Mutating a nanobody against the Veg protein

The target is the Veg protein from Bacillota.

Target sequence: MANNIVNIRQELSEQVGKEVKLTAYESRNRVVEHTGVLSNTYPSIFVIDLDSERDSVDRVSYSYIDVLTGSVELKFN

Starting nanobody, numbered sequentially along the chain: QVQLQESGGGLVQAGGSLRLSCAASGNTDNIYAAGWYRQAPGKEREFVASIYWDGDIKYADSVKGRFTISRDNAKNTVYLQMNSLKPEDTAVYYCAVVQQEGYDEDNVYLYWGQGTQVTVSS

All structures and outcomes here are computed, and no statement about binding has been tested by experiment.

The first variant makes the mutation S50→H in CDR2 of the nanobody, where the serine only grazes target residues T69 and S71. The predicted effect is strongly negative. The calculation can no longer place the nanobody on the target with confidence, so there are no new contacts to inspect. A likely reason is that the space beside T69 and S71 admits a serine but not an imidazole ring. The starting design remains the baseline, the best design so far, on which each new variant is built.

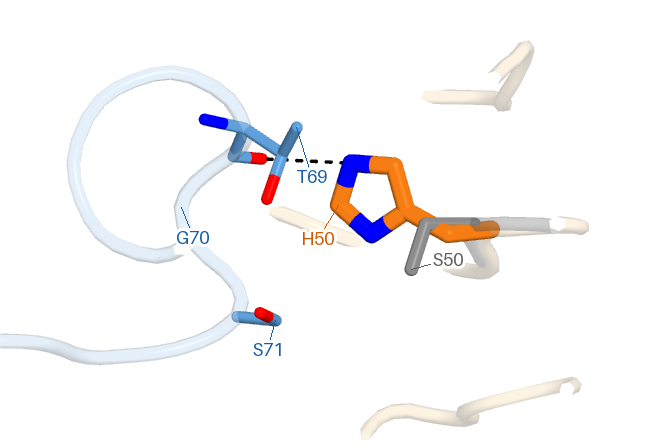
The binder mutation S50→H beside target T69, G70 and S71, with the old side chain in gray, the new one in orange and target residues in blue. These views use one predicted model apiece and draw its polar contacts as dashes; the text counts only contacts that most of the models share.

The next variant combines K58→D in CDR2 with D106→F in CDR3. Binder K58 lies against target Y25 and S71 and forms a salt bridge with target D66, while binder D106 rests on target V6 and pairs with target R9. This variant is a far poorer predicted binder and is set aside. No reliable complex emerges. Aspartate at 58 would bring a negative charge toward D66, and phenylalanine at 106 would deprive R9 of its partner. Either could explain the loss, and their shares cannot be separated.

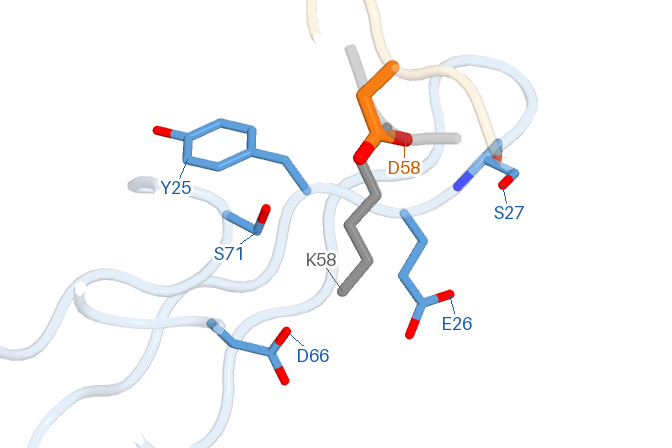
The binder mutation K58→D with target Y25, E26, S27, D66 and S71.

The mutation I57→Y replaces a CDR2 isoleucine that brushes target E26 and S27. It is disfavored by the calculation, and the baseline stands. The position of the nanobody becomes uncertain. Because the isoleucine makes so little contact, the cost probably comes from accommodating the longer aromatic side chain.

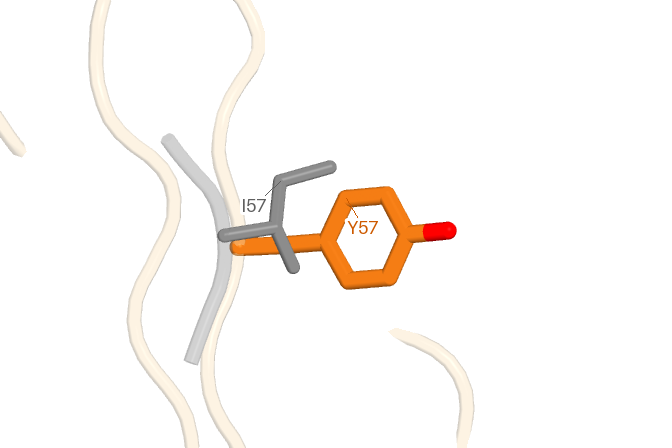
The binder mutation I57→Y, with no target residue near enough to be drawn.

In CDR1, A33→L alters an alanine in light contact with target I65 and T69. The mutation is predicted to be severely damaging and is dropped. Again the model finds no dependable arrangement of the two proteins. Leucine might seem a natural partner for I65, but light contact need not mean spare room. The alanine may suit this site because it lets neighboring binder residues approach the target closely.

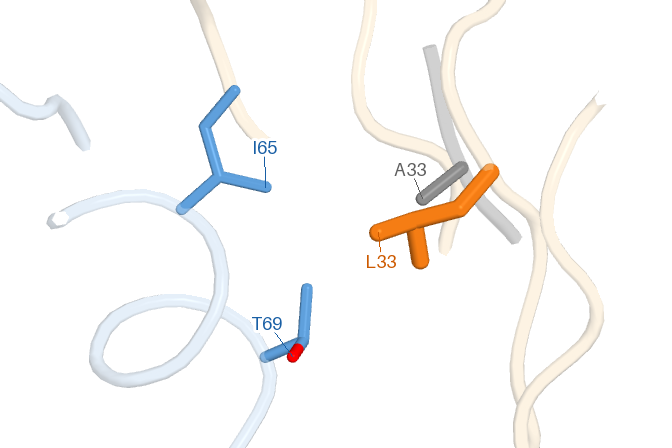
The binder mutation A33→L with target I65 and T69.

Two CDR3 mutations, Y103→D and V108→I, are made together. Binder Y103 has no persistent contact with the target, whereas V108 packs against target I5 and is hydrogen bonded to it, backbone to backbone. The pair is predicted to be advantageous, and this variant becomes the baseline. D103 also stays clear of the target, I108 keeps both kinds of interaction with I5, and binder L110 now packs against target N3. Isoleucine is β-branched like valine, so it plausibly preserves the extended backbone while offering more nonpolar surface. The gain belongs to the pair, however, since neither mutation is tested alone.

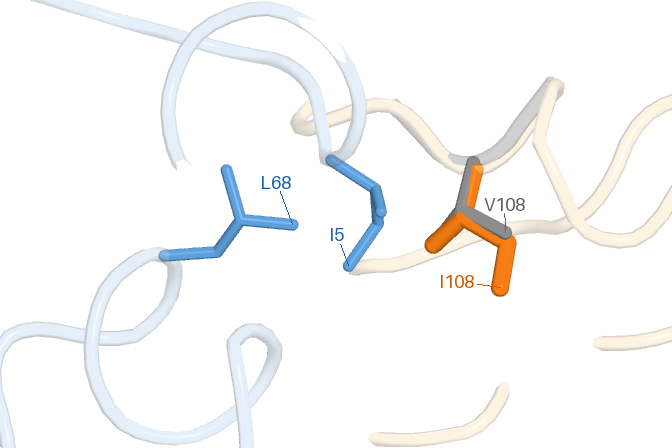
The binder mutation V108→I with target I5 and L68.

The variant K58→R changes the CDR2 lysine that lies on target Y25 and pairs with target D66. The result is a better predicted binder, and R58 joins D103 and I108 in the baseline. The arginine retains the salt bridge and the packing on Y25, and it also reaches target E26 and forms a hydrogen bond to target S71. Its broad, flat guanidinium group keeps the positive charge while donating hydrogen bonds in more directions, which probably suits this mixture of acidic, aromatic and hydroxyl side chains.

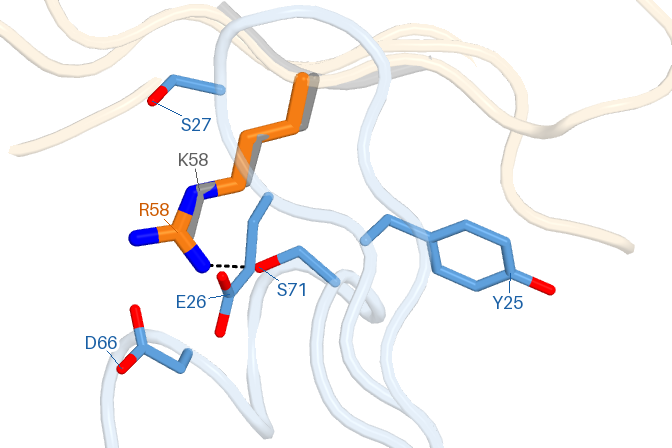
The binder mutation K58→R with target Y25, E26, S27, D66 and S71.

The mutation A34→T concerns a CDR1 residue with no lasting contact with the target. It is predicted to be harmless but brings no gain, so the baseline keeps alanine. Threonine makes no steady contact either, which suggests that a modest increase in size here has little bearing on the interface.

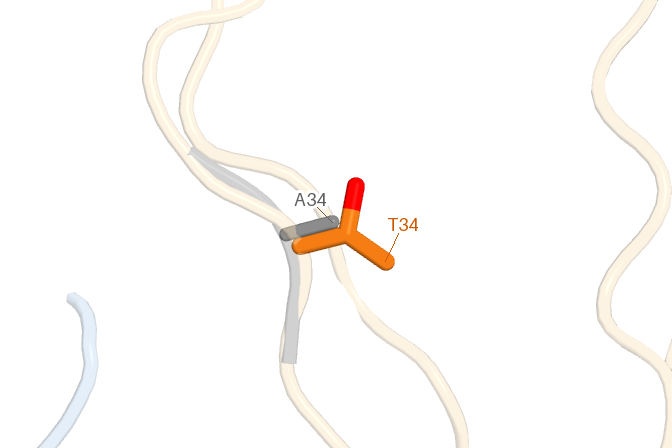
The binder mutation A34→T, with no target residue within drawing range.

Another CDR3 variant pairs V98→W with I108→V. Binder V98 sits against target I65 and L68, and I108 has its side chain and backbone contacts with target I5. The calculation strongly disfavors the combination, and neither mutation is kept. No trustworthy binding mode is found. Valine at 108 was compatible with a defined complex in the starting design, so suspicion falls on the tryptophan, whose indole may be too large to fit against I65 and L68. This remains an inference from a double mutant.

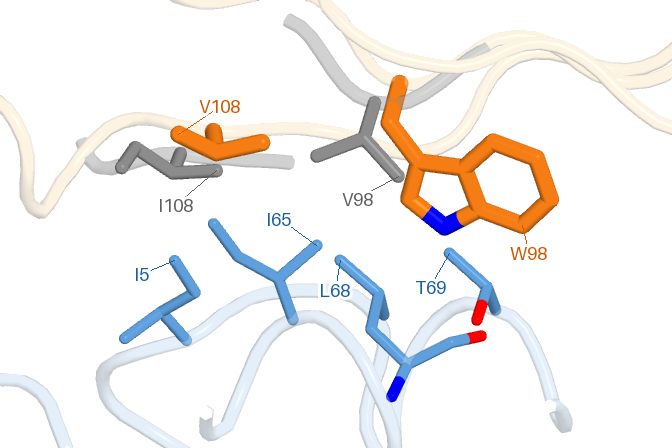
The binder mutations I108→V and V98→W with target I5, I65, L68 and T69.

With Y109→V, the residue changed is a CDR3 tyrosine that leans on target N4. The predicted effect is neutral, and the baseline is unchanged. Valine packs on N4 too, so this contact appears to need neither the aromatic ring nor its hydroxyl.

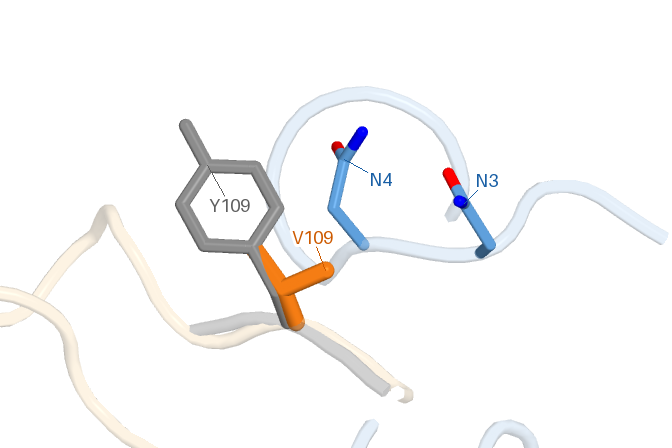
The binder mutation Y109→V with target N3 and N4.

The mutation Y52→H exchanges a CDR2 tyrosine that is hydrogen bonded to target D66, T69 and S71. It is predicted to be very harmful, and the tyrosine stays. Histidine holds no steady contact with the target at all. Although it too is aromatic and able to form hydrogen bonds, it is shorter, and it probably cannot put a polar atom where the tyrosine hydroxyl meets this cluster.

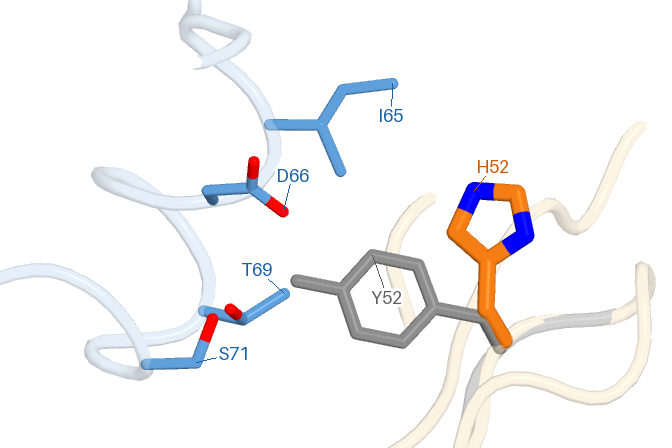
The binder mutation Y52→H with target I65, D66, T69 and S71.

In the variant Y32→L, the CDR1 tyrosine that packs against target I65 gives way to leucine. The predicted effect is positive, and L32 enters the baseline. The leucine itself only skims I65, but contacts shift around it. Binder S50 gains a hydrogen bond to target S71 and binder Y52 packs on target T69, while binder R58 loses its hydrogen bond to S71 and binder V98 its packing on I65. The smaller residue may let the nanobody settle slightly differently, although this mixture of gains and losses does not fully explain the improvement.

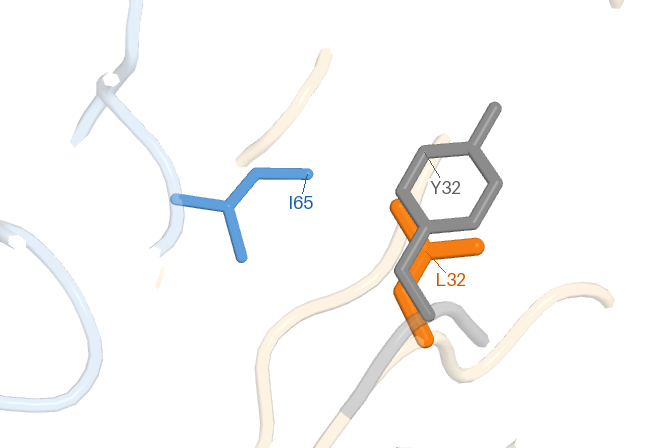
The binder mutation Y32→L with target I65.

The mutation E105→P falls on a CDR3 glutamate at the fringe of target I5 and S44. It is predicted to be tolerated, with no advantage over the baseline, and is not adopted. Proline has no stable target contact, and binder V98 regains its packing on target I65. The loop apparently accepts both the loss of charge and a more constrained backbone.

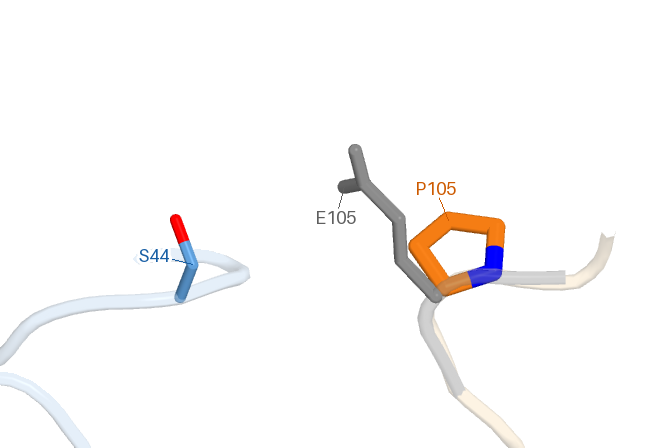
The binder mutation E105→P with target S44.

The variant I57→A shortens the CDR2 isoleucine, which in this baseline lies loosely against target E26, S27 and R28. The calculation neither favors nor disfavors it, and isoleucine is retained. Alanine keeps only a faint contact with S27, while the packing of binder Y52 on target T69 and of binder R58 on target S71 disappears. Taken with the tyrosine variant, this suggests that position 57 can give up bulk more easily than it can take on a large ring.

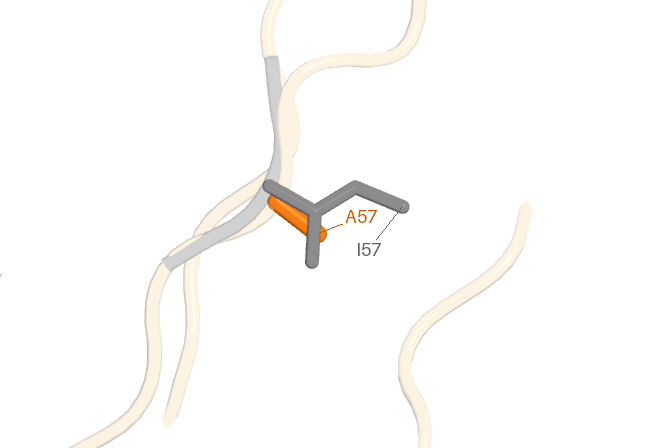
The binder mutation I57→A, with no target residue close enough to appear.

The mutations Y52→F and I108→L are next applied together. Binder Y52 bonds to target D66, T69 and S71 and packs on T69. Binder I108 has its backbone bond to target I5 and now packs on both I5 and target I65. The variant is a much poorer predicted binder and is discarded. L108 reproduces the contacts of isoleucine, but F52 loses the hydrogen bonds and rests on I65 instead. At target S71, binder S50 loses its hydrogen bond and binder R58 trades packing for one, while binder D106 slips off target V6. The missing hydroxyl at 52 is the likelier cause, in keeping with the histidine variant, though a cost from leucine cannot be excluded.

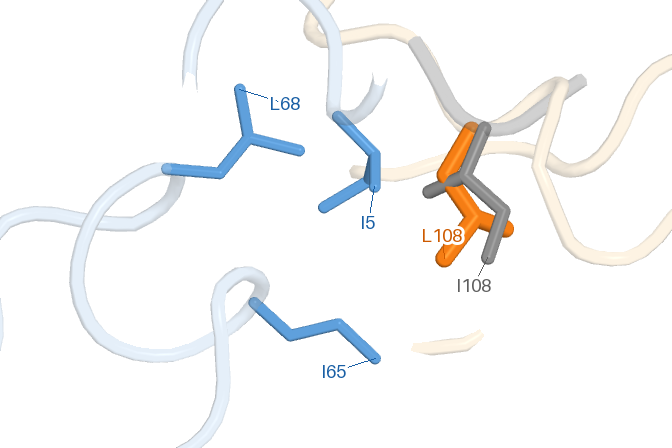
The binder mutation I108→L with target I5, I65 and L68.

A further variant joins W53→S in CDR2 with E105→P in CDR3. The tryptophan has no regular contact with the target, and the glutamate only brushes target I5 and S44. Together the mutations are predicted to be harmless, and the baseline stays as it is. Neither new residue engages the target steadily. Binder R58 replaces binder S50 as a hydrogen bond partner of target S71 and stops packing on it. Since P105 alone is also neutral, the large ring at 53 appears dispensable.

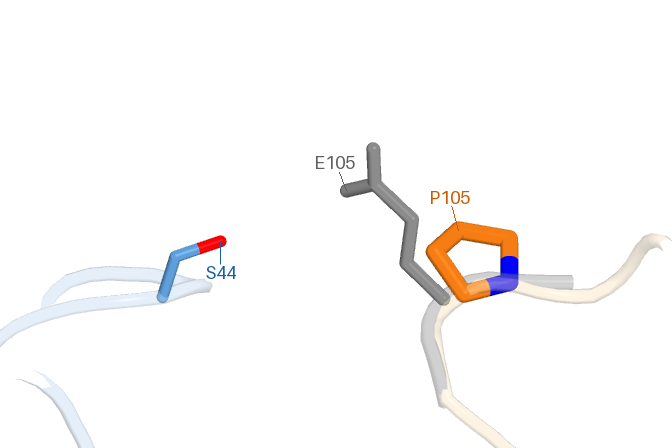
The binder mutation E105→P with target S44.

The pair L32→Y and I108→V restores two starting residues. In the baseline, L32 is in marginal contact with target I65, and I108 packs on target I5 and I65 while bonding to the I5 backbone. The predicted effect is negative, so L32 and I108 remain. Y32 packs on I65 again, and V108 keeps its interactions with I5 but no longer reaches I65. The result agrees with the earlier gain from leucine at 32, and it does not show how much the shorter side chain at 108 costs by itself.

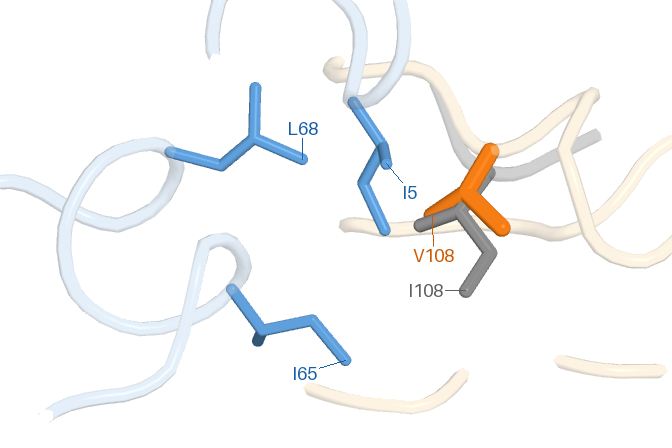
The binder mutation I108→V with target I5, I65 and L68.

In CDR3, E105→P is combined with Y109→N. The glutamate has only glancing contact with target I5 and S44, and the tyrosine packs on target N4. The pair is predicted to be tolerated without benefit and is not carried forward. P105 grazes I5, N109 forms a hydrogen bond to N4, and the backbone of binder I108 also bonds to N4. These bonds may simply offset the lost packing, since exposed polar groups must give up water to pair with each other.

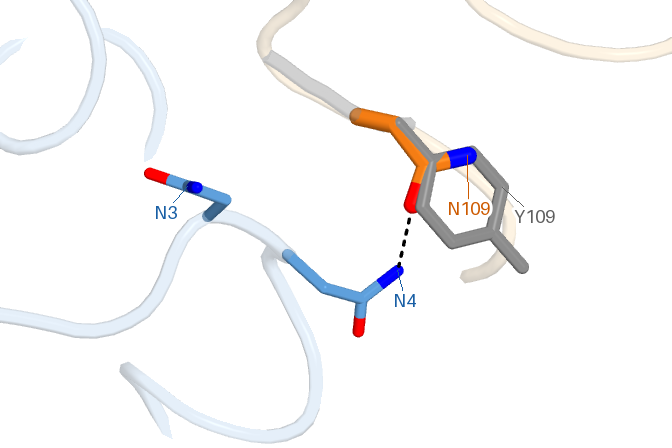
The binder mutation Y109→N with target N3 and N4.

The best design overall carries Y32→L, K58→R, Y103→D and V108→I. It is a far better predicted binder than the starting nanobody, although confidence in its modelled interface is only moderate.

Final sequence: QVQLQESGGGLVQAGGSLRLSCAASGNTDNILAAGWYRQAPGKEREFVASIYWDGDIRYADSVKGRFTISRDNAKNTVYLQMNSLKPEDTAVYYCAVVQQEGDDEDNIYLYWGQGTQVTVSS

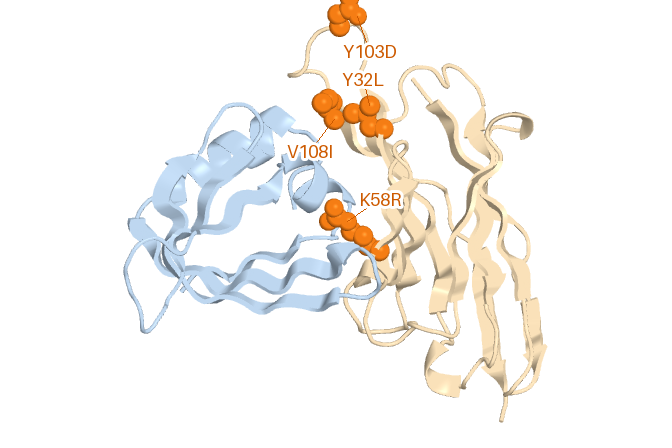
The final complex, with the target in pale blue, the binder in pale orange and the side chains that differ from the start as orange spheres.

For this target, the predictions favor a polar center supplied by CDR2. Tyrosine at binder position 52 reaches target D66, T69 and S71, serine at 50 bonds to S71, and arginine at 58 pairs with D66 while contacting target Y25 and E26. Framework residues support this center, though none is varied here: Y37 meets target T69, F47 lies on target Y25, G70 and S71, and D61 and K64 touch target V31 and N29, respectively.

In CDR3, the favored design uses the backbones of I108 and L110 to bond with target I5 and N3, and an acidic residue at 106 to face target R9. Aliphatic side chains at 98, 108 and 110 cover target I5, I65 and L68, and in CDR1 leucine is preferred to tyrosine at 32. Binder positions 34, 53, 105 and 109 accept the substitutions tried without predicted gain. The calculations argue against larger side chains at 33, 50, 57 and probably 98, against replacing the tyrosine at 52, and against giving up the charge pairing at 58 and 106 together.